# Mutational analysis of an antibody Fv designed against archaeal SRP19

The target is the signal recognition particle 19 kDa protein (SRP19) of a Candidatus Bathyarchaeota archaeon. The site spans a helix, the loop and strand that follow it, and a neighbouring patch formed by later parts of the chain.

Target sequence: MRRRDEIVLWPAYFDLTKTRSQGRRVPKKLAKANPSVDDIAKALQSLNVPHRIVPDAAYPRIPYERKGMILVKKVMPKNKFIKEVAAKIESSRSISGARKT

Starting Fv: VH: QVQLVQSGAEVKKPGASVKVSCKASGYTSTYDNVHWVRQAPGQGLEWMGTIALSDGSTNYAQKFQGRVSMTRDTSTSTVYMELSSLRYEDTAVYYCARTVLLVIGGNELEYGSYLDYWGQGTLVTVSS VL: QSVLTQPASVSGSPGQSITISCTGTSSDKVNLNLVSWYQQHPGKAPKLMIYEVSKRPSGVSSRFSGSKSGNTASLTISGLQAEDEADYYCFSLLGGGVMVFGGGTKLTVL

Structure prediction before any mutation:
């Protein structure tokens, strides 16, 4: 399933409702409550980054939550990439909020 | 399978705007990105920008920032590229291009960043 | 100026192999792991030949192959044919959602 040149993005990485020990990997101001693989995928599409969606995959730290995962070809160091994706998720949330027509 | 049909050739004066359409037929998906690429006579390919069909978000090449606007109409499977404040050097063939979502291994989906379907091109001539 | 540099032209005789290079100006700004290659005949839209360095779409001849070493991606055409005479472009991600084409290479079949 996962290829050698891919990294995994879990929804928990971006989840405002999680602590860092629970798997969040960005500051709370870049996080979203209960993010989905769809939120991550839209950010990746906006960034023109190839990715694969594996629905219903279970995050190892929370194995009873089957929220899926995203596999992404490694294009930069993982920690830097996670922040870039988080920033794009936050930007999209602002654009698609109550002002969306 | 997927066909991209663009609007017809246009002749515009300097300072005007042009809006080129790109309509998809055949299998289509709201997960695809649509790119706009132009080519001036005798020149190479120039990437102008991308619109994501899922939410309408855009990225533009710095050169076109402020002059280009890309929009979508998902009900007609059509995207638009509008270039304003036209100059003589904007004379070019304008292409739309997109990737297609691939289903791999059961319920896995793959999104690419390559351009495997191209429209026929739209010649825009800027002339006084 | 393009951040992806290609030779302006290359030539070969029928039956030979030729290679077209695509070199990034900075490895920090361009990820050649995503490079794709496009063939364009005069008056026609480009056609995808190679994606993600070395993958070949269905319907593209196995005479076309791609590779990467260091900061250079390469398109190789073996068994050169007259129909291969065209312009060739590399294309990849710069980051932040921005994409870029190389300057293009005219292939002449002698």
């Amino acid at each position: 399933m996962r290829r050698r040149d891919e990294i995994v993005l879990w929804p928990a990485y971006f989840d405002l409702t999680k602590t860092r020990s629970q798997g969040r990997r960005v500051p709370k101001k870049l996080a979203k409550a209960n993010p989905s693989v769809d939120d991550i995928a839209k950010a990746l599409q906006s960034l023109n980054v190839p990715h694969r969606i594996v629905p219903d995959a279970a995050y190892p730290r929370i194995p009873y939550e089957r929220k899926g995962m995203i596999l992404v070809k490694k294009v930069m160091p993982k920690n830097k990439f996670i922040k870039e994706v988080a920033a794009k998720i936050e930007s999209s949330r602002s654009i698609s909020g109550a002002r969306k027509t | 399978q997927v066909q991209l049909v663009q609007s017809g050739a246009e002749v515009k004066k300097p300072g005007a705007s042009v809006k080129v359409s790109c309509k998809a037929s055949g299998y289509t998906s709201t997960y695809d990105n649509v790119h706009w690429v132009r080519q001036a006579p005798g020149q190479g390919l120039e990437w102008m920008g991308t619109i994501a069909l899922s939410d309408g978000s855009t990225n533009y090449a710095q050169k076109f920032q402020g002059r280009v606007s890309m929009t979508r109409d998902t009900s007609t499977s059509t995207v638009y590229m509008e270039l304003s404040s036209l100059r003589y050097e904007d004379t070019a063939v304008y292409y739309c291009a997109r990737t297609v979502l691939l289903v791999i291994g059961g319920n896995e989906l793959e999104y690419g960043s390559y351009l495997d379907y191209w429209g026929q091109g739209t010649l825009v001539t800027v002339s006084s | 100026q393009s951040v992806l540099t290609q030779p302006a032209s290359v030539s070969g005789s029928p039956g030979q192999s030729i290679t077209i290079s695509c070199t990034g100006t900075s490895s920090d700004k361009v990820n050649l792991n995503l490079v794709s290659w496009y063939q364009q005949h005069p008056g026609k839209a480009p056609k995808l030949m190679i994606y993600e360095v070395s993958k070949r779409p269905s319907g593209v001849s196995s005479r076309f192959s791609g590779s990467k070493s260091g900061n250079t991606a390469s398109l190789t055409i073996s068994g050169l044919q007259a129909e291969d005479e065209a312009d060739y472009y590399c294309f990849s991600l710069l980051g932040g959602g921005v994409m870029v084409f190389g300057g293009g290479t005219k292939l002449t079949v002698l």

Numbering is sequential along each chain, without an antibody numbering scheme. Binder residues are marked heavy or light; all others belong to the target. Every structure and change in binding described here is computed, and none has been measured. Each mutant is built on, and compared with, the best design so far, called the baseline.

## 1. Heavy N33G/light G97N

The predicted affinity of heavy N33G/light G97N falls far behind the baseline. Originally, heavy Asn33 hydrogen-bonds to target Asn48 and the Gln45 backbone, while the backbone of light Gly97 also bonds to Asn48. The mutant cannot be placed reliably on the target. Removing one partner of Asn48 while crowding another may be responsible, though the two effects cannot be separated.

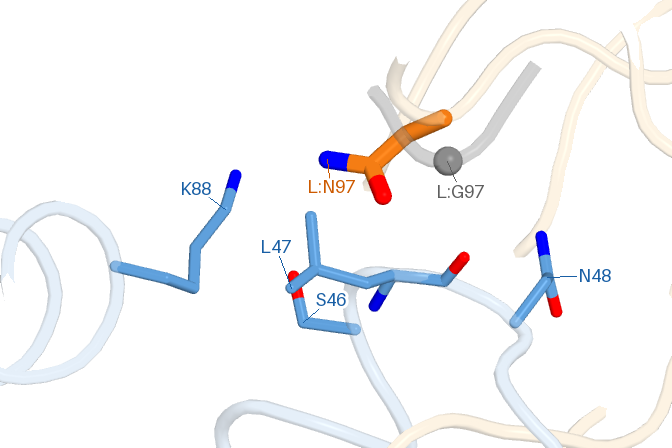
Light G97N is overlaid on the earlier pose near target Leu47 and Asn48, with the old residue gray, the new orange and target residues blue. Each close-up shows one of several predicted models, with close polar atoms joined by dashes; the discussion ignores those that don't recur across predictions.

## 2. Heavy N59S/I104A

For heavy N59S/I104A, predicted binding persists essentially unchanged. Heavy Ser59 keeps the hydrogen bond that asparagine makes to the Ser46 backbone. Heavy Ile104 only grazes Arg3 and Arg52, so alanine has little contact to lose. Neither mutation is retained.

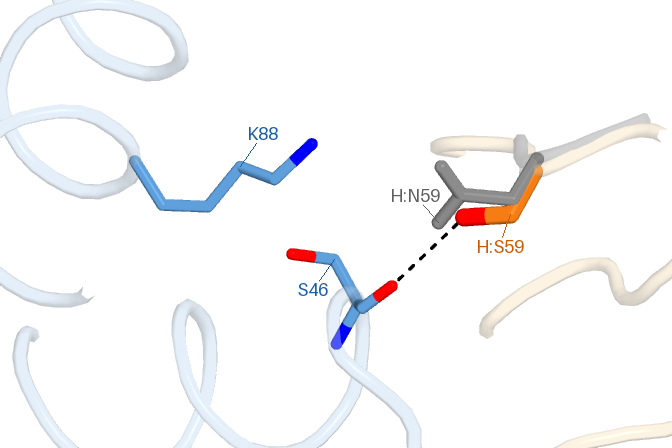
Heavy N59S is shown with target Ser46 and Lys88.

## 3. Heavy Y31Q/light M99L

If the binder undergoes heavy Y31Q/light M99L, the complex is expected to form about as readily. Heavy residue 31 bonds to Gln45 through its backbone, which glutamine preserves, and light Leu99 rests against Asn48 as methionine does. The baseline stands.

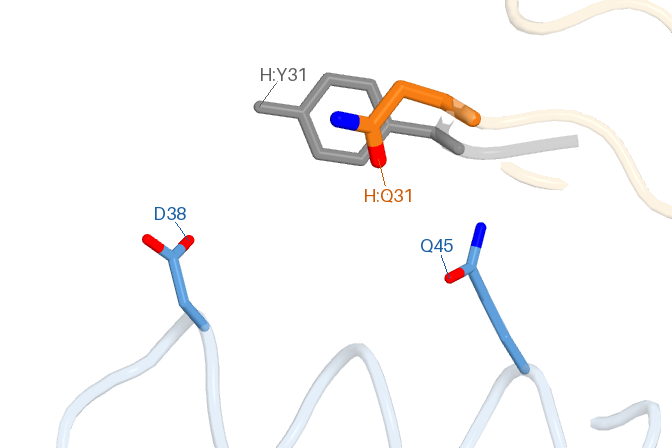
Heavy Y31Q is shown with target Asp38 and Gln45.

## 4. Heavy N59Q/Y111K

Against the baseline, heavy N59Q/Y111K is predicted to give a poorer binder. Heavy Gln59 still bonds to the Ser46 backbone. In CDR-H3, heavy Lys111 keeps the backbone pairing and packing with His51 but lacks the tyrosine's contact with Ile53, which heavy Leu109 now touches. Light Asn31 loses its hydrogen bond to Val75, and light Leu34 its packing there. The pair is discarded.

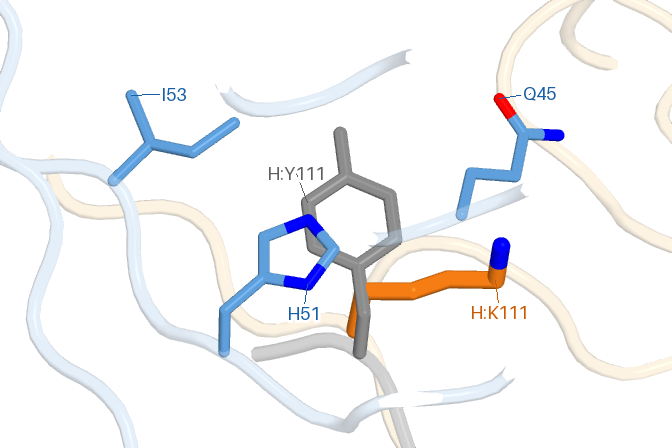
Heavy Y111K is shown with target Gln45, His51 and Ile53.

## 5. Heavy S57G/Y111K

The predicted affinity of heavy S57G/Y111K is classed as compromised. Glycine removes only the marginal contact of heavy Ser57 with Ser46, while heavy Lys111 again holds His51 without Ile53. Since this mutant and the last share the lysine, it is the likelier cause: a positive charge may be unwelcome beside a strand bearing His51, Arg52 and hydrophobic Ile53.

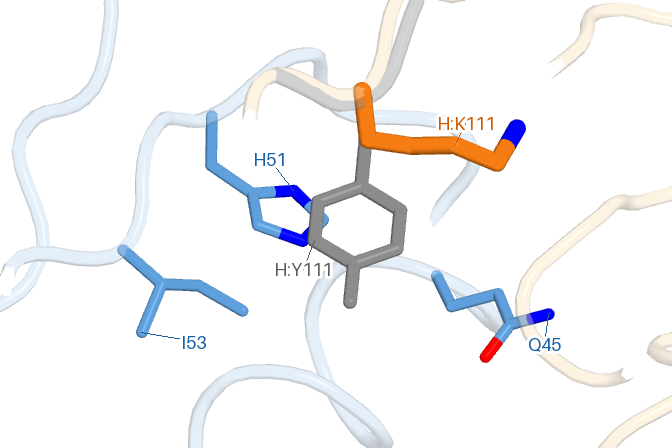
Heavy Y111K in this mutant appears beside target Gln45, His51 and Ile53.

## 6. Heavy S113N/light N31F

For heavy S113N/light N31F, the model indicates improved binding. Heavy Asn113 stays against Pro50, and its longer amide side chain adds a hydrogen bond to the Asn48 backbone. In CDR-L1, light Phe31 gives up a bond to the Val75 backbone but covers both Val75 and Met76, a nonpolar surface suited to an aromatic ring. Light Leu93 also comes to rest on Asn48. Either mutation could supply the gain, and both enter the baseline.

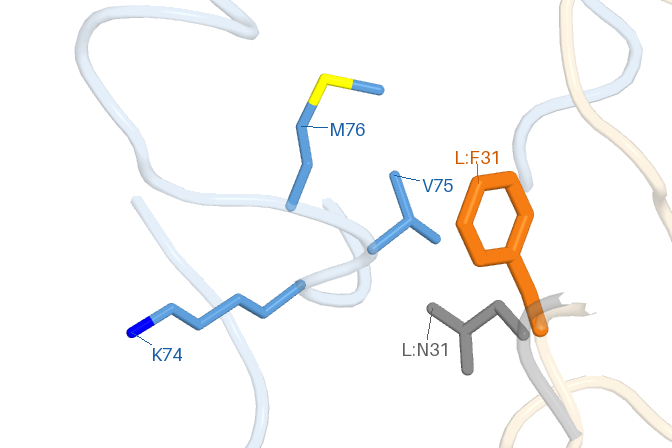
Light N31F is shown with target Lys74, Val75 and Met76.

## 7. Heavy Y31W/D55L

The computed affinity of heavy Y31W/D55L comes out about even with the baseline. Heavy Trp31 exchanges the tyrosine's hydrogen bond to Asp38 for packing on Asp38, Ala41 and Gln45. Heavy Leu55 reaches Lys42 and Ser92, where aspartate has no stable contact, and heavy Ser57 gains a bond to Ser46. Covering this largely polar surface with hydrophobic groups may offer little, and the pair is not kept.

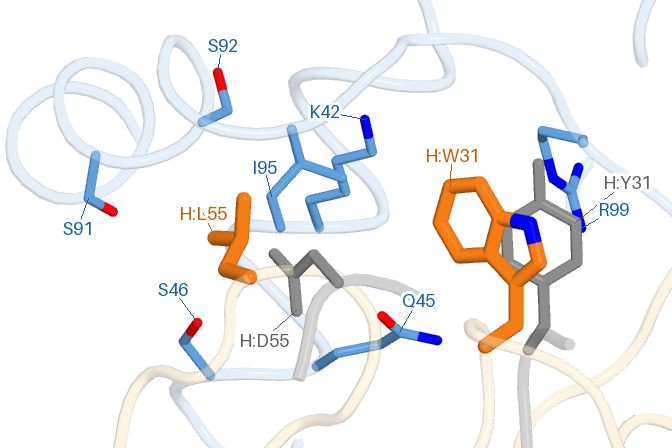
Heavy Y31W/D55L is shown with target residues including Lys42, Gln45, Ser46 and Ser92.

## 8. Heavy N33T/light N33K

For heavy N33T/light N33K, modelled binding stays much the same. Heavy Thr33 loses the hydrogen bonds to Gln45 and Asn48, and heavy Thr50 loses its own to Asn48. Light Lys33 preserves a bond to the Lys74 backbone and adds packing against Lys73. Either the changes offset each other or heavy Asn33 matters less than its contacts suggest. Both asparagines remain in the baseline.

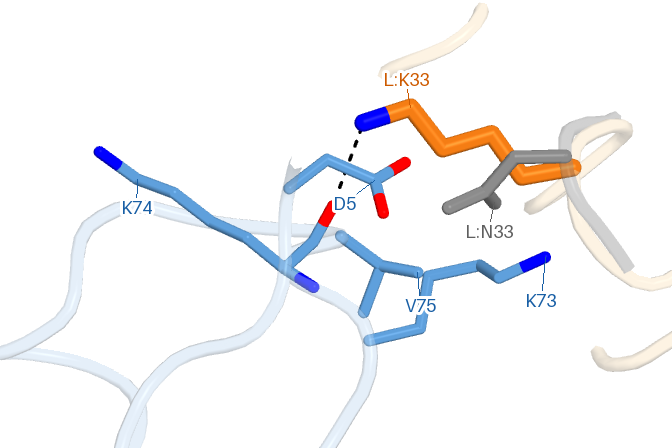
Light N33K is shown with target Asp5, Lys73, Lys74 and Val75.

## 9. Heavy S57H/light F31M

With heavy S57H/light F31M, the complex is predicted to form about as readily as before. Heavy His57 lies against Ser46, which serine only brushes, whereas light Met31 keeps Val75 but loses Met76. A small gain may balance a small loss, and the baseline is unchanged.

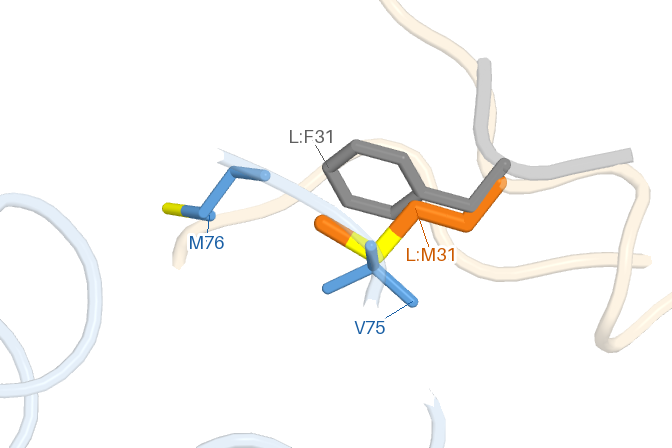
Light F31M is shown with target Val75 and Met76.

## 10. Heavy Y111K/light G97T

Against the baseline, heavy Y111K/light G97T is predicted to give a far poorer binder. Heavy Lys111 once more lacks the Ile53 contact. In CDR-L3, light Thr97 touches Leu47 but forfeits the glycine's backbone bond to Asn48. The drop exceeds those of the earlier heavy Lys111 mutants, suggesting that this loop needs the small size or backbone freedom of glycine.

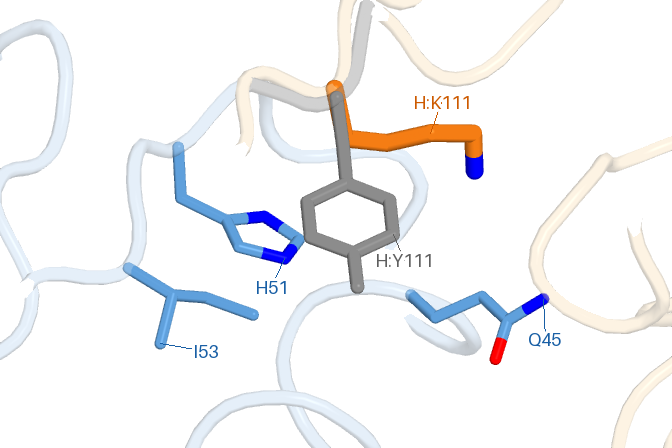
Heavy Y111K is drawn alongside target Gln45, His51 and Ile53.

## 11. Heavy D55E/light F31M

The predicted affinity of heavy D55E/light F31M is classed as essentially unaltered. An extra methylene lets heavy Glu55 form a salt bridge with Lys42, while light Met31 again gives up Met76. The bridge may be worth little in competition with water, or may only repay the lost packing. Neither mutation is adopted.

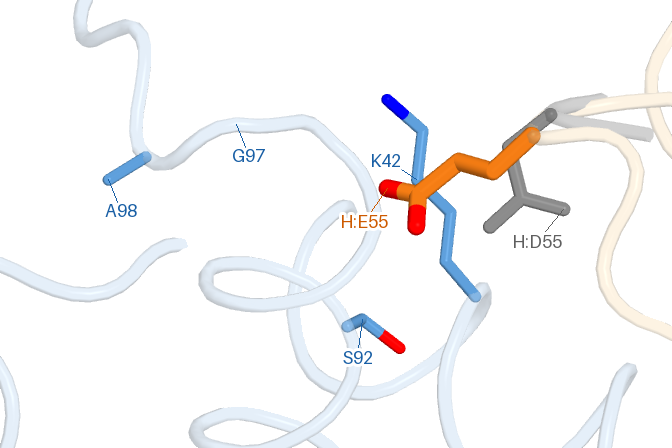
Heavy D55E is shown with target residues including Lys42 and Ser92.

## 12. Heavy S57N/N107Y

For heavy S57N/N107Y, the model returns roughly unaltered binding. Heavy Asn57 trades a faint contact with Ser46 for a hydrogen bond to Ser92. Heavy Tyr107, despite its size, only skims Ile53 and Pro55, whereas asparagine sits against Pro55. The baseline again stands.

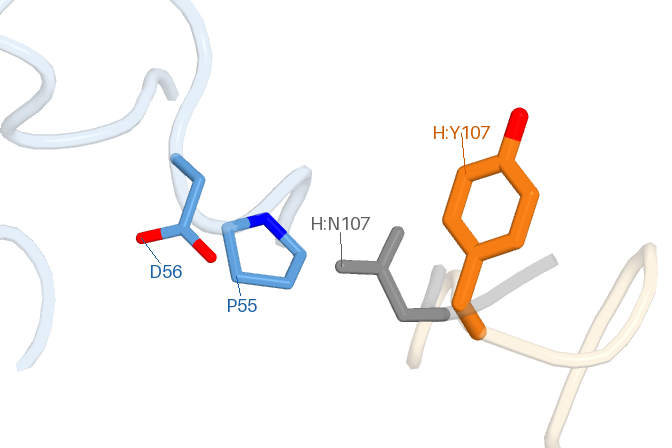
Heavy N107Y is shown with target Pro55 and Asp56.

## 13. Heavy E110Y/Y111L

The predicted affinity of heavy E110Y/Y111L comes out ahead of the baseline. Heavy Tyr110 sacrifices the glutamate's salt bridge with Arg3 but extends its packing from Arg52 across Pro50 and His51, as a flat ring can along a strand. Heavy Leu111 keeps the backbone pairing with His51 and packs against His51 and Gln45, while heavy Leu109 takes over Ile53. Both mutations are carried forward, their separate contributions unknown.

Leucine, like lysine, lacks the Ile53 contact at heavy position 111. Charge therefore seems a better explanation of the lysine mutants than that missing contact alone.

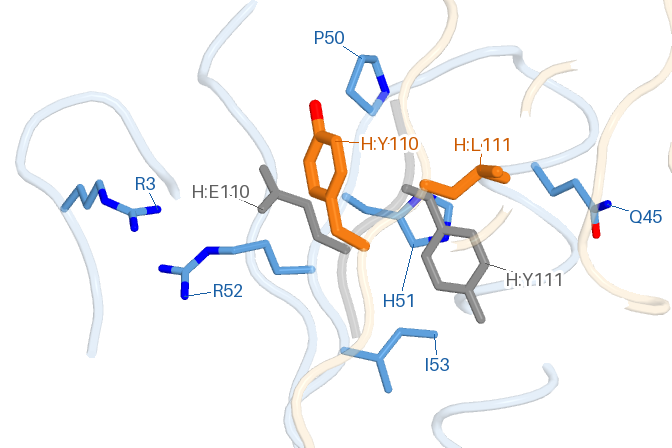
Heavy E110Y/Y111L is shown with target Arg3, Gln45 and Pro50 through Ile53.

## 14. Heavy S57F/L111I

For heavy S57F/L111I, binding is expected to persist largely unchanged. Heavy Phe57 replaces the hydrogen bond that serine makes to Ser46 in this baseline with packing. Heavy Ile111 retains His51 and shifts from Gln45 to Ile53; heavy Thr30 gains a backbone bond to Gln45, and heavy Tyr31 touches Ile53. Either aliphatic isomer appears acceptable, and the pair is not kept.

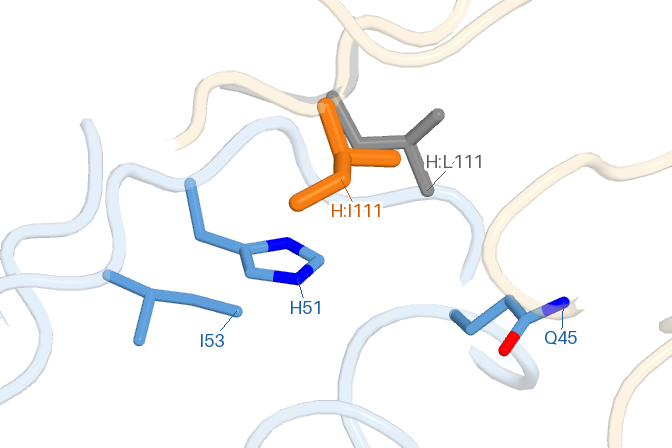
Heavy L111I is shown with target Gln45, His51 and Ile53.

## 15. Heavy Y110I/L111Y

If the binder undergoes heavy Y110I/L111Y, the complex is predicted to form less readily. Heavy Ile110 reaches only Arg52, abandoning Pro50 and His51, and heavy Ile104 loses its packing on Arg52. Heavy Tyr111 makes the same contacts as leucine. This points to the lost ring at heavy position 110, although a cost from its bulkier neighbour cannot be excluded.

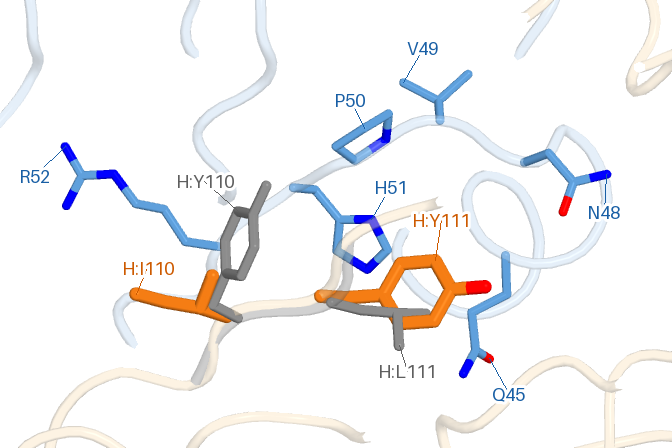
Heavy Y110I/L111Y is shown with target Gln45 and Asn48 through Arg52.

## 16. Heavy Y31R/light G96L

Against the baseline, heavy Y31R/light G96L is predicted to give a better binder. In CDR-H1, heavy Arg31 replaces a hydrogen bond to Asp38 with a salt bridge, keeping the backbone bond to Gln45 but losing contact with Lys42. In CDR-L3, light Gly96 scarcely reaches Leu47, whereas leucine settles against Leu47, Met76, Phe81 and Glu84. Light Gly97 also gains a backbone pairing with Leu47. Charge complementarity and burial of a mostly hydrophobic patch are both plausible contributors, and the two mutations join the baseline.

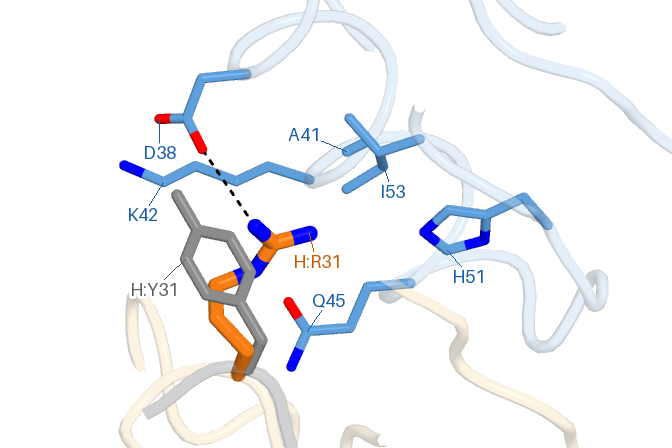
Heavy Y31R is shown with target residues including Asp38, Lys42 and Gln45.

## 17. Heavy L109I/light L93V

The computed affinity of heavy L109I/light L93V is classed as compromised. Heavy Ile109 preserves both backbone pairing and packing with Ile53, but the shorter light Val93 largely withdraws from Asn48. Heavy Asn107 also loses Pro55, and light Asn33 its bond to Lys74. Reduced reach, or branching close to the backbone, may disturb how the loops sit, and both leucines stay.

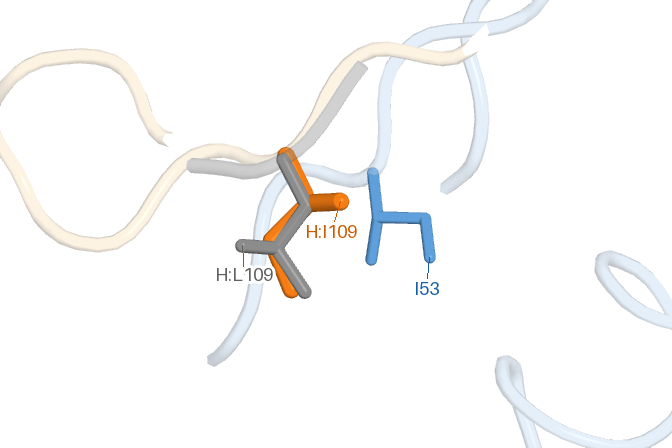
Heavy L109I is shown with target Ile53.

## 18. Heavy N107G/light V98K

For heavy N107G/light V98K, the model indicates little change in binding. Heavy Gly107 reduces the packing on Pro55 to a glancing contact, and light residue 98 has no stable target partner as valine or lysine. Neither side chain appears important, and the mutations are not retained.

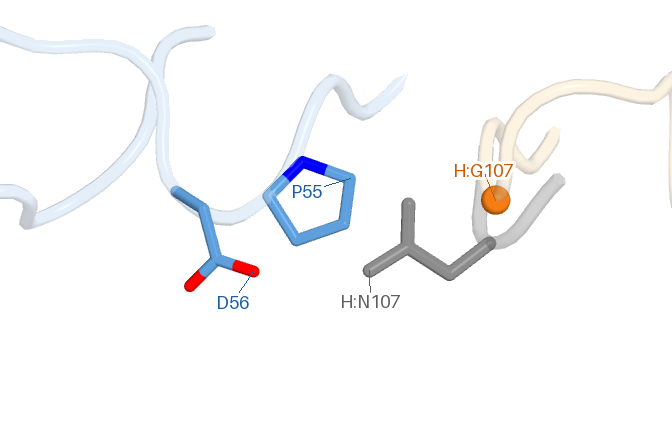
Heavy N107G is shown with target Pro55 and Asp56.

## The final design and what the target favors

The best design carries heavy Y31R/E110Y/Y111L/S113N and light N31F/G96L. It is predicted to bind far better than the starting Fv, and its interface is modelled with confidence.

Final Fv: VH: QVQLVQSGAEVKKPGASVKVSCKASGYTSTRDNVHWVRQAPGQGLEWMGTIALSDGSTNYAQKFQGRVSMTRDTSTSTVYMELSSLRYEDTAVYYCARTVLLVIGGNELYLGNYLDYWGQGTLVTVSS VL: QSVLTQPASVSGSPGQSITISCTGTSSDKVFLNLVSWYQQHPGKAPKLMIYEVSKRPSGVSSRFSGSKSGNTASLTISGLQAEDEADYYCFSLLGLGVMVFGGGTKLTVL

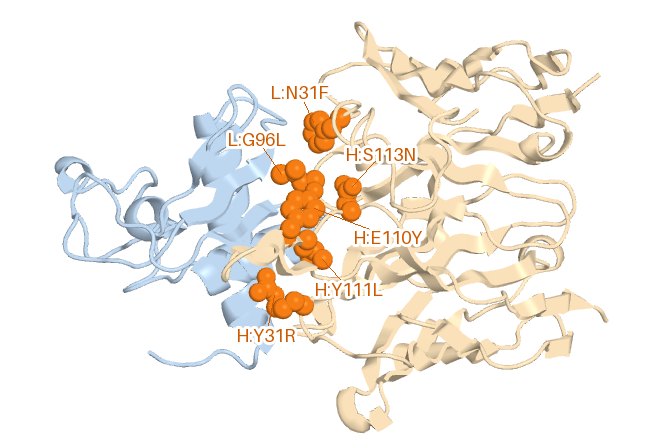
The final complex has the target in pale blue and the binder in pale orange, with side chains that differ from the start as orange spheres.

The predictions favor a binder that surrounds target Asn48 and pairs with the adjoining strand, though every preference is inferred from paired mutations. Around Asn48, heavy Asn33, Thr50 and Asn113 and the backbone of light Gly97 supply hydrogen bonds, while light Leu93 and Met99 supply packing. Along the strand, heavy residues 109 and 111 pair with the backbones of Ile53 and His51. The favored heavy side chains here are leucine at 109, an aromatic ring at 110, and leucine or isoleucine at 111.

On the flanks, the predictions favor hydrophobic residues at light 31 and 96, facing Val75 and the patch of Leu47, Met76 and Phe81, and accommodate arginine at heavy 31 opposite Asp38. Substitutions at heavy 55, 57 and 107 bring no evident benefit. The changes to avoid are those that accompany weaker predicted binding: lysine at heavy 111, loss of the ring at heavy 110, the β-branched pair at heavy 109 and light 93, and above all replacement of light Gly97, which both of the largest losses share.